An exposed stretch of β-strands poses a mixed chemical problem for a binder: backbone groups need hydrogen-bond partners, hydrophobic side chains need cover, and nearby charges must be either paired or left in water. The site considered here, rich in acidic residues, lay on an ATP synthase F1 complex delta/epsilon subunit N-terminal domain-containing protein from the Parcubacteria group. The binder was an antibody Fv, numbered sequentially along each chain. All structures and outcomes were computed, so statements about binding reflect predicted interface quality and were never checked by experiment.

The target sequence was: MLRLIVAQVDKTLFEGEITQVTCPGEMGDLTVLSHHAPLVTPLRAGELKIVDHEGVETYIKVTGGILEVGSNTATILL

The starting design was: VH: QVKLVQSGAEVKKPGASVKVSCKASGYTFTDYLIAWVRQAPGQGLEWIGEIDPEDGDTNYAQKFQGRATMTADTSTSTVYMELSSLRSEDTAVYYCARVRKGREIMGVWGQGTTVTVSS VL: DIQMTQSPSSLSASVGDRVTITCQASQDNGAYVNWYQQKPGKAPKLLIYYDQLRLSGVPSRFSGSGSGTDYTFTISSLQPEDIATYYCQQYDNNVWTFGGGTKVEIK

Predicted structure:
Amino acid sequence: MLRLIVAQVDKTLFEGEITQVTCPGEMGDLTVLSHHAPLVTPLRAGELKIVDHEGVETYIKVTGGILEVGSNTATILL
Amino acid sequence: QVKLVQSGAEVKKPGASVKVSCKASGYTFTDYLIAWVRQAPGQGLEWIGEIDPEDGDTNYAQKFQGRATMTADTSTSTVYMELSSLRSEDTAVYYCARVRKGREIMGVWGQGTTVTVSS
Amino acid sequence: DIQMTQSPSSLSASVGDRVTITCQASQDNGAYVNWYQQKPGKAPKLLIYYDQLRLSGVPSRFSGSGSGTDYTFTISSLQPEDIATYYCQQYDNNVWTFGGGTKVEIK
């Protein structure tokens, strides 16, 4: 399981356990699963695709931001 | 493939009861709750209650407490909603909906059952 | 007990218009808002949950936003197939509460 936080300055948009998140990286889409190697990368405009721990697929529109992957965590600051 | 199929239309007199069925298929019946929502003609959506088919635990809206009774039959993957002491304002389309445990979303809906209460 | 006040109750717009529907909760309990579409004669369909999570298969012109007590649902470019009634909804303290609905028509 992977813990995901998606936030902007004044609001948390999502926080919870997920199976994967697919992000619009500047070099192309990237998918983060549990045990993904650490990284920090800027995001371009697009959509986040979130698959929660029960398999439900959803989307959040983004205009940019920063993805940070740590120890079984992913943080997206918009 | 996930489907909820409801019983057919009912016409009832005031004071009677109605029992509507909701047969589930395409998933593990006891893994999800079933909620009931009604809609009077030209009106909005009104929640009645929900049942957990795994243990039969129920939760009713205050307005329907004492009049609504929900049961589940795991052998047929069917939920029933019975509404007693019917009045003309109970005329509505009654929907069942599948609810993910802990998620509070109604993702899959039955086709609806029209109940008409008239003298 | 939460009350959900949805406005407007109806609206008429042209194809291609941006449509905005609002939903106001009677108090801020930290609960999320979900949005449903109901076409005439059909069961409701969930489009947006947790304020702004758009389900797979729902067109990208549909979006949700908001926080606290004030929430919005937006259709960025209205299409003929979007004629429907839209409902907001919260689940809080074991109670499901729907807004009164917004009927959207094409002018």
């Amino acid at each position: 399981m992977l813990r995901l936080i998606v936030a902007q300055v004044d609001k948390t948009l999502f926080e919870g356990e997920i199976t994967q998140v697919t992000c619009p990286g500047e070099m192309g889409d990237l998918t983060v699963l549990s045990h993904h190697a650490p990284l920090v990368t800027p995001l371009r405009a697009g959509e986040l695709k979130i698959v929660d721990h029960e398999g439900v697929e959803t989307y959040i529109k983004v205009t940019g931001g920063i993805l940070e992957v740590g120890s079984n965590t992913a943080t997206i600051l918009l | 493939q996930v489907k909820l199929v409801q019983s057919g239309a009912e016409v009832k007199k005031p004071g009677a009861s109605v029992k509507v069925s909701c047969k589930a298929s395409g998933y593990t019946f006891t893994d999800y709750l079933i909620a009931w929502v009604r809609q009077a003609p030209g009106q909005g959506l009104e929640w009645i209650g929900e049942i957990d088919p795994e243990d039969g635990d129920t939760n009713y809206a205050q307005k329907f407490q004492g009049r609504a009774t929900m049961t589940a039959d795991t052998s047929t993957s069917t939920v029933y909603m019975e509404l007693s002491s019917l009045r003309s304002e109970d005329t509505a389309v009654y929907y069942c909906a599948r609810v993910r445990k802990g998620r509070e979303i109604m993702g899959v809906w039955g086709q609806g059952t029209t109940v008409t209460v008239s003298s | 007990d939460i009350q959900m006040t949805q406005s407007p109750s109806s609206l008429s717009a042209s194809v291609g218009d941006r449509v905005t529907i609002t939903c106001q909760a009677s108090q801020d309990n930290g609960a999320y808002v979900n949005w449903y579409q109901q076409k005439p004669g059909k069961a409701p369909k969930l489009l947006i949950y947790y304020d702004q999570l758009r389900l797979s298969g729902v067109p990208s012109r549909f979006s949700g936003s908001g926080s606290g007590t004030d929430y919005t649902f937006t259709i960025s470019s209205l299409q003929p197939e979007d004629i429907a009634t839209y409902y907001c909804q919260q689940y809080d303290n074991n109670v499901w509460t729907f807004g009164g609905g917004t009927k959207v028509e094409i002018k």

In the starting model, light CDR-L2 ran alongside a target strand, with light Arg54 and Ser56 pairing backbone to backbone with target Tyr59 and Glu57, respectively. Light Leu53 lay against target Phe14, Thr58 and Ile60, and light Asp51 formed a salt bridge with target Lys11. From CDR-H3, heavy Arg100 and Arg103 reached target Asp52 and Glu54. This design served as the first lead, and at each step a script applied one or more swaps to the current lead.

The first step set light p.Arg54Ser against the current lead, and the predicted advantage went to the lead by a wide margin. The arginine had formed a salt bridge with target Glu47 and rested on target Tyr59. With serine, the Fv could not be placed with confidence. Serine can make the same backbone bond, so the loss of the long side chain was the likelier cause.

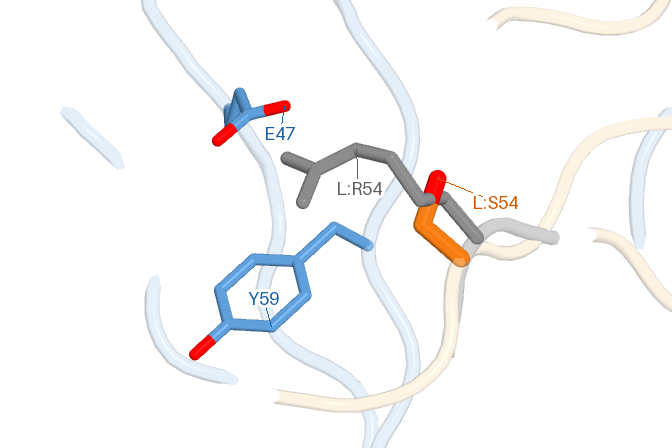
Light p.Arg54Ser is overlaid on the earlier design's pose near target Glu47 and Tyr59, with the old side chain gray, the new one orange and target residues blue. Each close-up shows one of several predicted models, with close polar atoms joined by dashes; the discussion ignores those that don't recur across predictions.

The variant with heavy p.Gly102Asp and light p.Gln52Val was a keeper, predicted to bind far better. In CDR-H3, where glycine had made no stable contact, heavy Asp102 hydrogen-bonded to target His53, despite the like charge of target Glu54 nearby. Light Val52 lay against target Ile60, whereas the glutamine had touched target Leu13. Heavy Tyr32 also met target Glu54, and light Leu55 met target Thr58. Both swaps were carried forward, though neither could be credited alone.

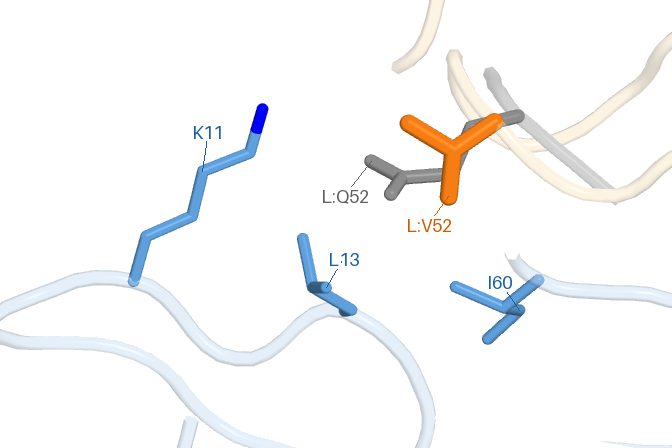
Light p.Gln52Val is shown with target Lys11, Leu13 and Ile60.

As far as predicted binding went, light p.Ser56Val was detrimental. Valine preserved the backbone bond and packing with target Glu57 and added contact with target Tyr59, so the contacts did not explain the decline.

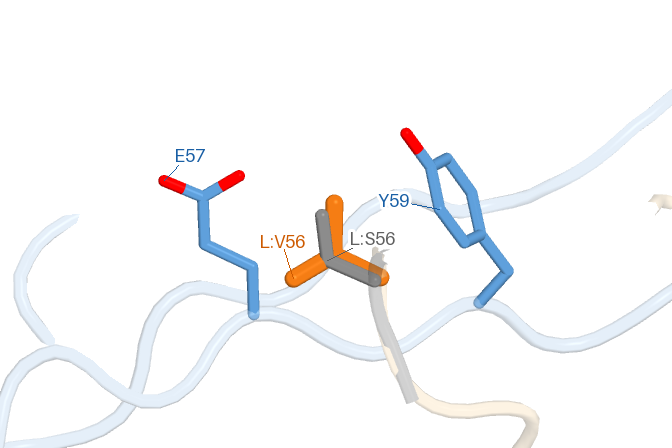
Light p.Ser56Val is shown with target Glu57 and Tyr59.

When light p.Val52Gln and p.Leu53Ala were compared with the current lead, the predicted advantage went to the variant, which became the new lead. The restored light Gln52 touched target Leu13 and hydrogen-bonded to its backbone. Light Ala53 kept only target Ile60 among the leucine's partners. Elsewhere, heavy Arg98 and Arg103 gained salt bridges to target Glu54 and Asp52, respectively, and light Tyr49 bonded to target Thr58. The links from heavy Asp102 to target His53, light Leu55 to target Thr58 and light Ser60 to target Lys61 lapsed. A smaller side chain may have let the polar groups settle better, although the swaps were not separated.

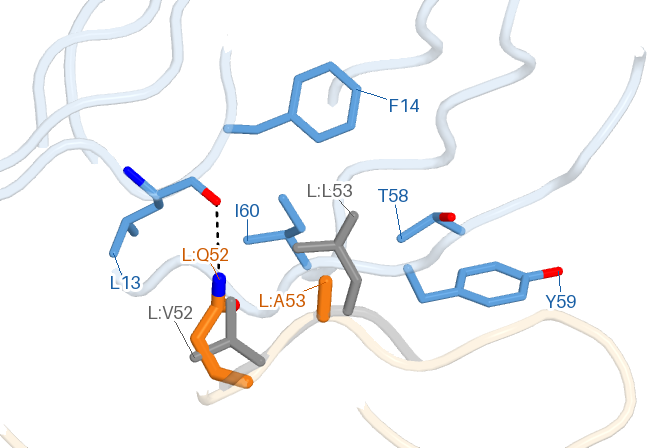
Light p.Leu53Ala and p.Val52Gln are shown with target Leu13, Phe14, Thr58, Tyr59 and Ile60.

The variant with light p.Tyr50Ile and p.Arg54Phe was dropped, being predicted to bind far worse. Light Tyr50 had rested on target Phe14, and light Arg54 had engaged target Glu47 and Tyr59. No reliable arrangement of the complex emerged after the swaps, and the damage could not be divided between them.

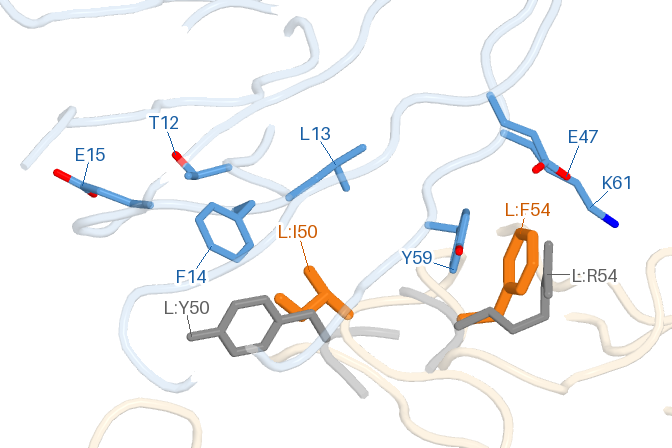
Light p.Arg54Phe and p.Tyr50Ile are shown among target residues including Phe14, Glu47 and Tyr59.

For modelled binding, heavy p.Tyr32His with light p.Tyr50Met was roughly neutral, and the lead was unchanged. In CDR-H1, heavy Tyr32 had hydrogen-bonded to target Glu54, which the histidine only grazed. Light Met50 still covered target Phe14, suggesting that a flexible hydrophobic group could replace the ring. Light Ser67 gained contact with target Lys11, while heavy Arg100 and Arg103 lost some of their contacts, with little net effect.

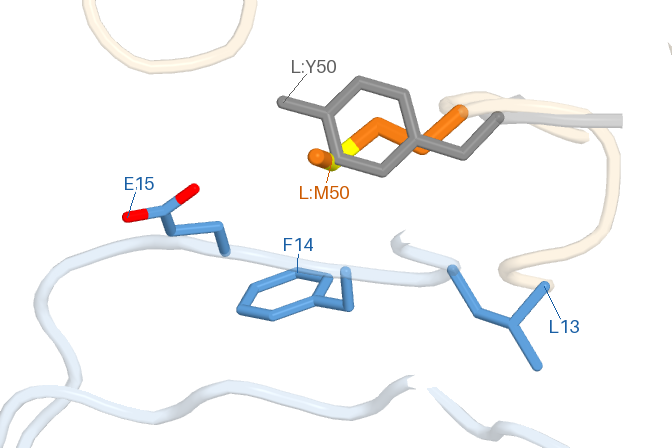
Light p.Tyr50Met is shown with target Leu13, Phe14 and Glu15.

Heavy p.Tyr32Ile with heavy p.Arg100Asn, set against the current lead, left a large predicted advantage with the lead. The tyrosine's hydrogen bond to target Glu54 and the arginine's salt bridges to target Asp52 and Glu54 vanished, and neither replacement held any lasting contact. Added packing of heavy Arg103 against target Asp52 did not compensate. Since the preceding step had tolerated losing the tyrosine, the missing positive charge was the more plausible cause.

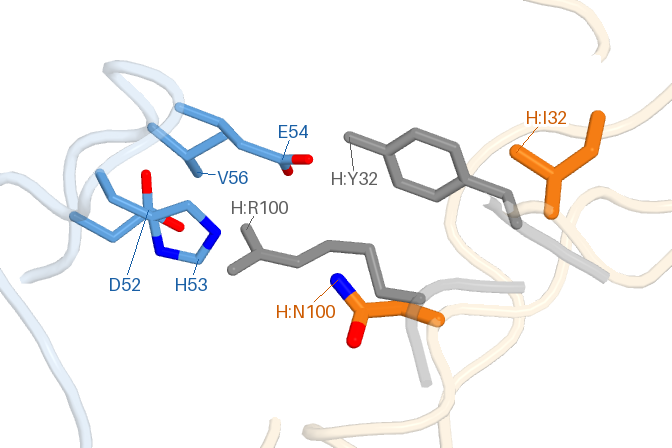
Heavy p.Arg100Asn and p.Tyr32Ile are shown with target Asp52, His53, Glu54 and Val56.

The variant with heavy p.Arg98Ser and light p.Ser56Phe was discarded, with far worse binding expected. Serine at this CDR-H3 position gave up the salt bridge to target Glu54, and heavy Arg100 lost its own bridge to that residue. Light Phe56 kept the backbone bond to target Glu57 and leaned on target Tyr59. Poorer charge pairing probably contributed, but the bulky ring could also have done harm.

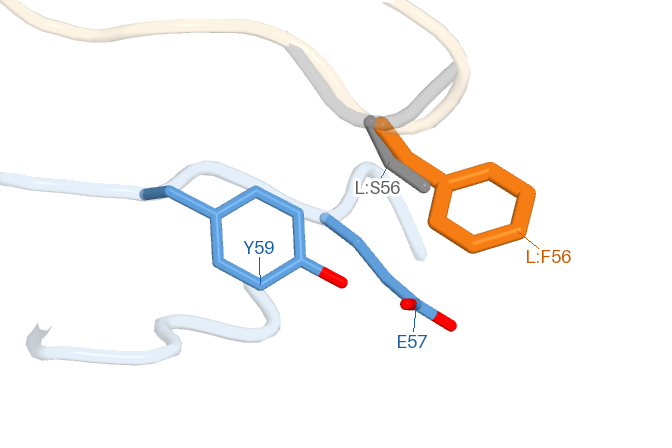
Light p.Ser56Phe is shown with target Glu57 and Tyr59.

In terms of predicted binding, heavy p.Gly107Leu was beneficial, and it was carried forward. The glycine in CDR-H3 had made no persistent contact, whereas leucine reached target Val56. As the only swap in this step, it could be credited with the gain, which probably came from burying hydrophobic surface beside the salt bridges.

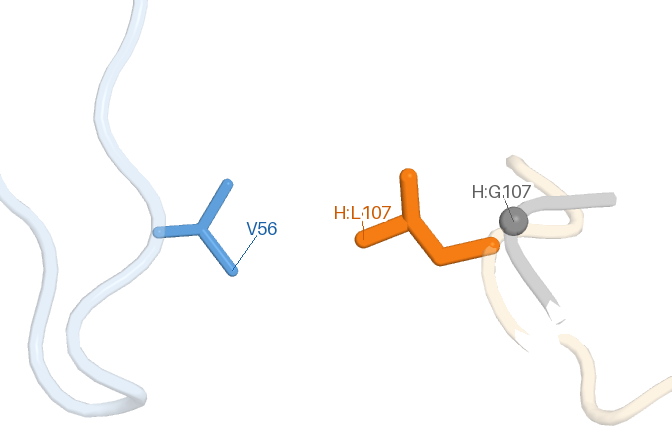
Heavy p.Gly107Leu is shown with target Val56.

Between light p.Asp51Tyr and the current lead, the prediction strongly favored the lead. Tyrosine lay against target Lys11 but could not reproduce the aspartate's salt bridge. Heavy Arg103 and light Tyr32 lost their hydrogen bonds to the target backbone at Glu17 and Thr12, and light Tyr49 left target Phe14, suggesting a disturbance that spread across the interface.

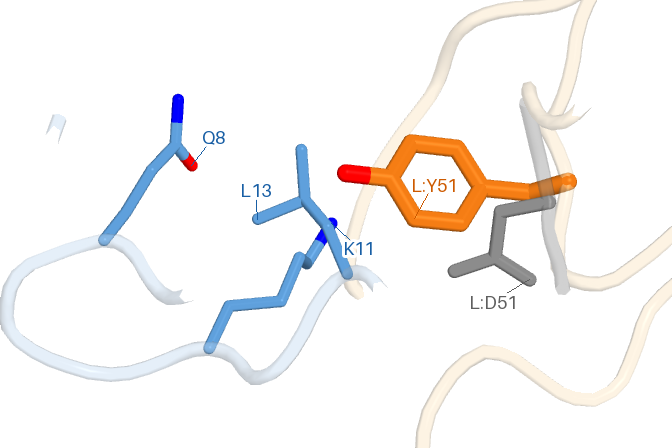
Light p.Asp51Tyr is shown with target Gln8, Lys11 and Leu13.

The light p.Asp51Ser variant was dropped, as it was predicted to bind worse. Serine did not engage target Lys11, and heavy Arg103 slipped off target Phe14. Declines with both a small and a large neutral residue pointed to the value of the charge, while bulk may have explained tyrosine's greater cost.

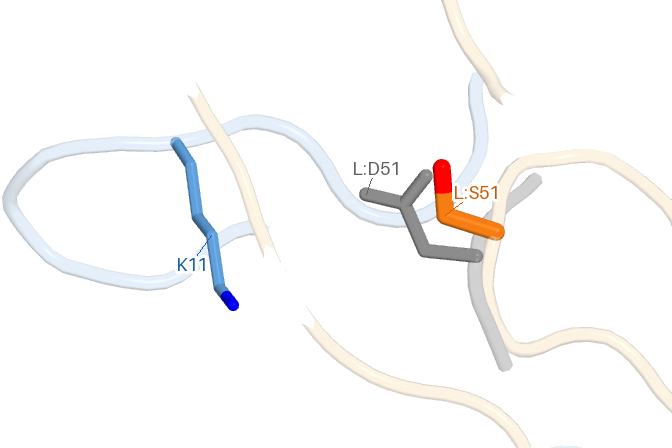
Light p.Asp51Ser is shown with target Lys11.

As far as computed binding went, heavy p.Glu104Arg with light p.Ala53Leu was detrimental. Heavy position 104, in CDR-H3, held no regular contact with either side chain. The leucine regained target Phe14 and Thr58, but light Tyr49 and Tyr50 both lost target Phe14, and light Gln52 lost its bond to target Leu13. Heavy Asp102 again bonded to target His53, close to the like charge of target Glu54. Leucine may have displaced its neighbors, though an effect of the charge reversal could not be excluded.

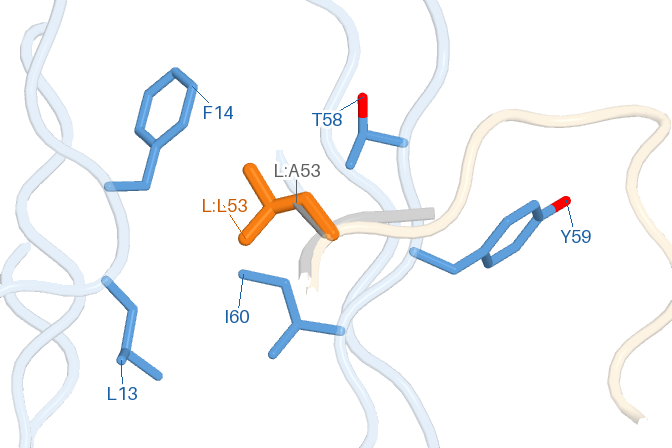
Light p.Ala53Leu is shown with target Leu13, Phe14, Thr58, Tyr59 and Ile60.

Light p.Asp51Tyr and p.Ala53Tyr were then weighed together against the current lead, which kept a large predicted advantage. The salt bridge to target Lys11 and the alanine's contact with target Ile60 gave way to a complex too uncertain to interpret. Because the first swap had been very costly alone, the share of the second remained unknown.

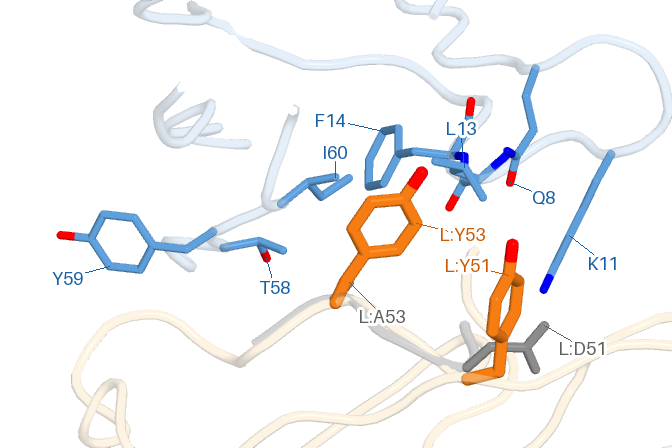
Light p.Ala53Tyr and p.Asp51Tyr are overlaid on the earlier design's pose, near target residues including Lys11, Phe14 and Ile60.

The variant with light p.Arg54Trp and p.Ser56Asn brought no clear gain or loss in predicted binding and was not adopted. Tryptophan gave up the salt bridge but kept the backbone bond to target Tyr59 and spread over target Glu47, Tyr59, Ile60 and Lys61. Asparagine retained the serine's contacts and added a hydrogen bond to target Tyr59, while light Gln52 lost hold of target Leu13. The arginine's charge thus appeared replaceable, perhaps through broader packing, the new hydrogen bond, or both.

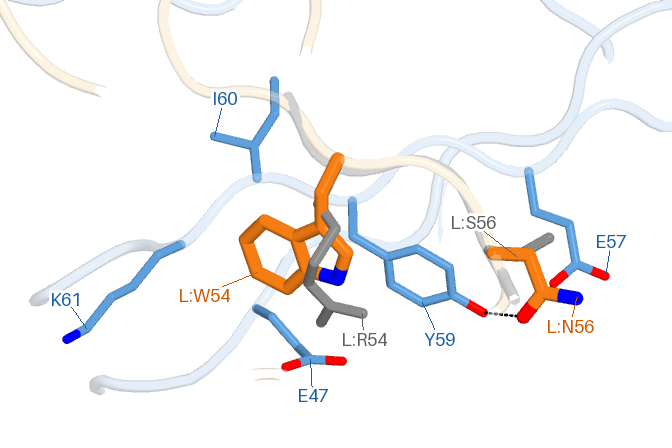
Light p.Arg54Trp and p.Ser56Asn are shown with target Glu47, Glu57, Tyr59, Ile60 and Lys61.

For predicted binding, light p.Arg54Pro was severely detrimental. No dependable pose remained in place of the arginine's grip on target Glu47 and Tyr59. Proline lacks both a long side chain and an amide hydrogen, and its ring restricts the backbone, so it probably suited the strand pairing poorly.

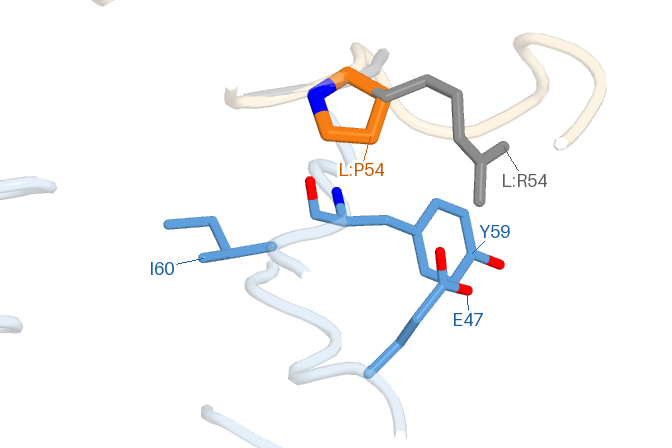
Light p.Arg54Pro is overlaid on the earlier design's pose, beside target Glu47, Tyr59 and Ile60.

Heavy p.Asp102Arg with light p.Leu55His, compared with the current lead, left the lead far ahead in predicted binding. The aspartate had only brushed target His53, whereas the arginine formed a salt bridge with target Glu15. Light position 55 stayed at the margin of contact. Light Ala31 and Tyr32 gained contacts around target Lys11, but heavy Tyr32 and Arg100 lost packing against target Glu54, and the latter also lost its salt bridge there. The new interactions may have drawn the Fv away from the acidic loop.

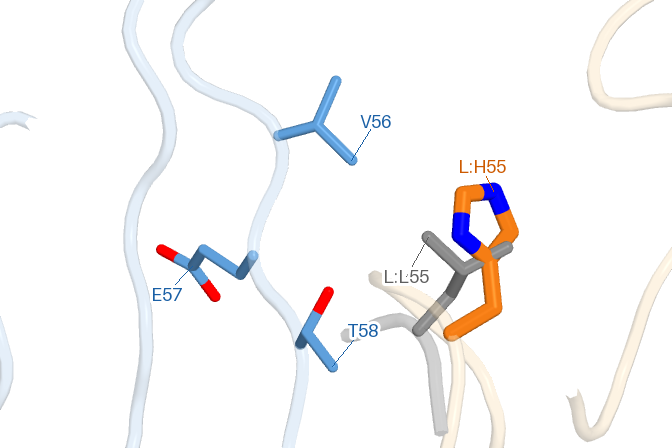
Light p.Leu55His is shown with target Val56, Glu57 and Thr58.

The variant with heavy p.Leu107Phe and light p.Arg54Leu was set aside, being predicted to bind worse. Heavy Phe107 still touched target Val56. Light Leu54 kept the backbone bond to target Tyr59 but lost the packing there and the salt bridge to target Glu47, which plausibly accounted for some of the decline. Heavy Arg103 also lost its bridge to target Asp52, and light Gln52 its packing on target Leu13.

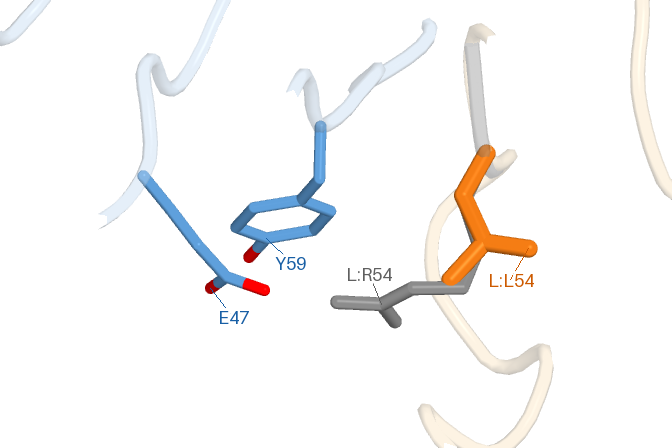
Light p.Arg54Leu is shown with target Glu47 and Tyr59.

The best design overall was the lead established at the ninth step, which differed from the start by heavy p.Gly102Asp, heavy p.Gly107Leu and light p.Leu53Ala. Its interface was modelled with confidence, and it was predicted to bind far better than the starting design.

Its sequence was: VH: QVKLVQSGAEVKKPGASVKVSCKASGYTFTDYLIAWVRQAPGQGLEWIGEIDPEDGDTNYAQKFQGRATMTADTSTSTVYMELSSLRSEDTAVYYCARVRKDREIMLVWGQGTTVTVSS VL: DIQMTQSPSSLSASVGDRVTITCQASQDNGAYVNWYQQKPGKAPKLLIYYDQARLSGVPSRFSGSGSGTDYTFTISSLQPEDIATYYCQQYDNNVWTFGGGTKVEIK

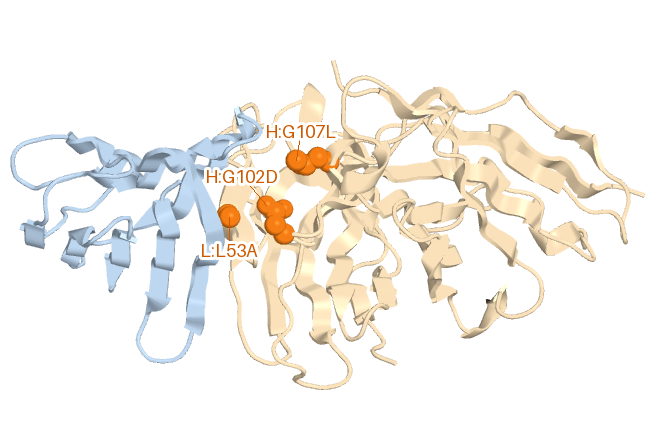
The whole final complex is shown with the target pale blue, the binder pale orange and the side chains that differ from the start as orange spheres.

Taken together, the predictions favored a binder that paired its backbone with target Tyr59 and Glu57 through light positions 54 and 56. Light 54 needed a side chain long enough to reach target Glu47 and cover Tyr59: arginine, or tryptophan when accompanied by light Asn56. Light 56 fared best when small and polar, and light 51 as an aspartate facing target Lys11. Alanine at light 53, alongside light Gln52, appeared to leave room for light Tyr49 and Tyr50 on target Phe14. On the heavy chain, the models favored Arg98, Arg100 and Arg103 around target Asp52 and Glu54, and a hydrophobic residue such as leucine at heavy 107 against target Val56. They argued against serine or proline at light 54, neutral residues at light 51 and, less certainly, bulky hydrophobic groups at light 53 and 56. New contacts were generally not worth the loss of salt bridges to target Lys11 or Glu54.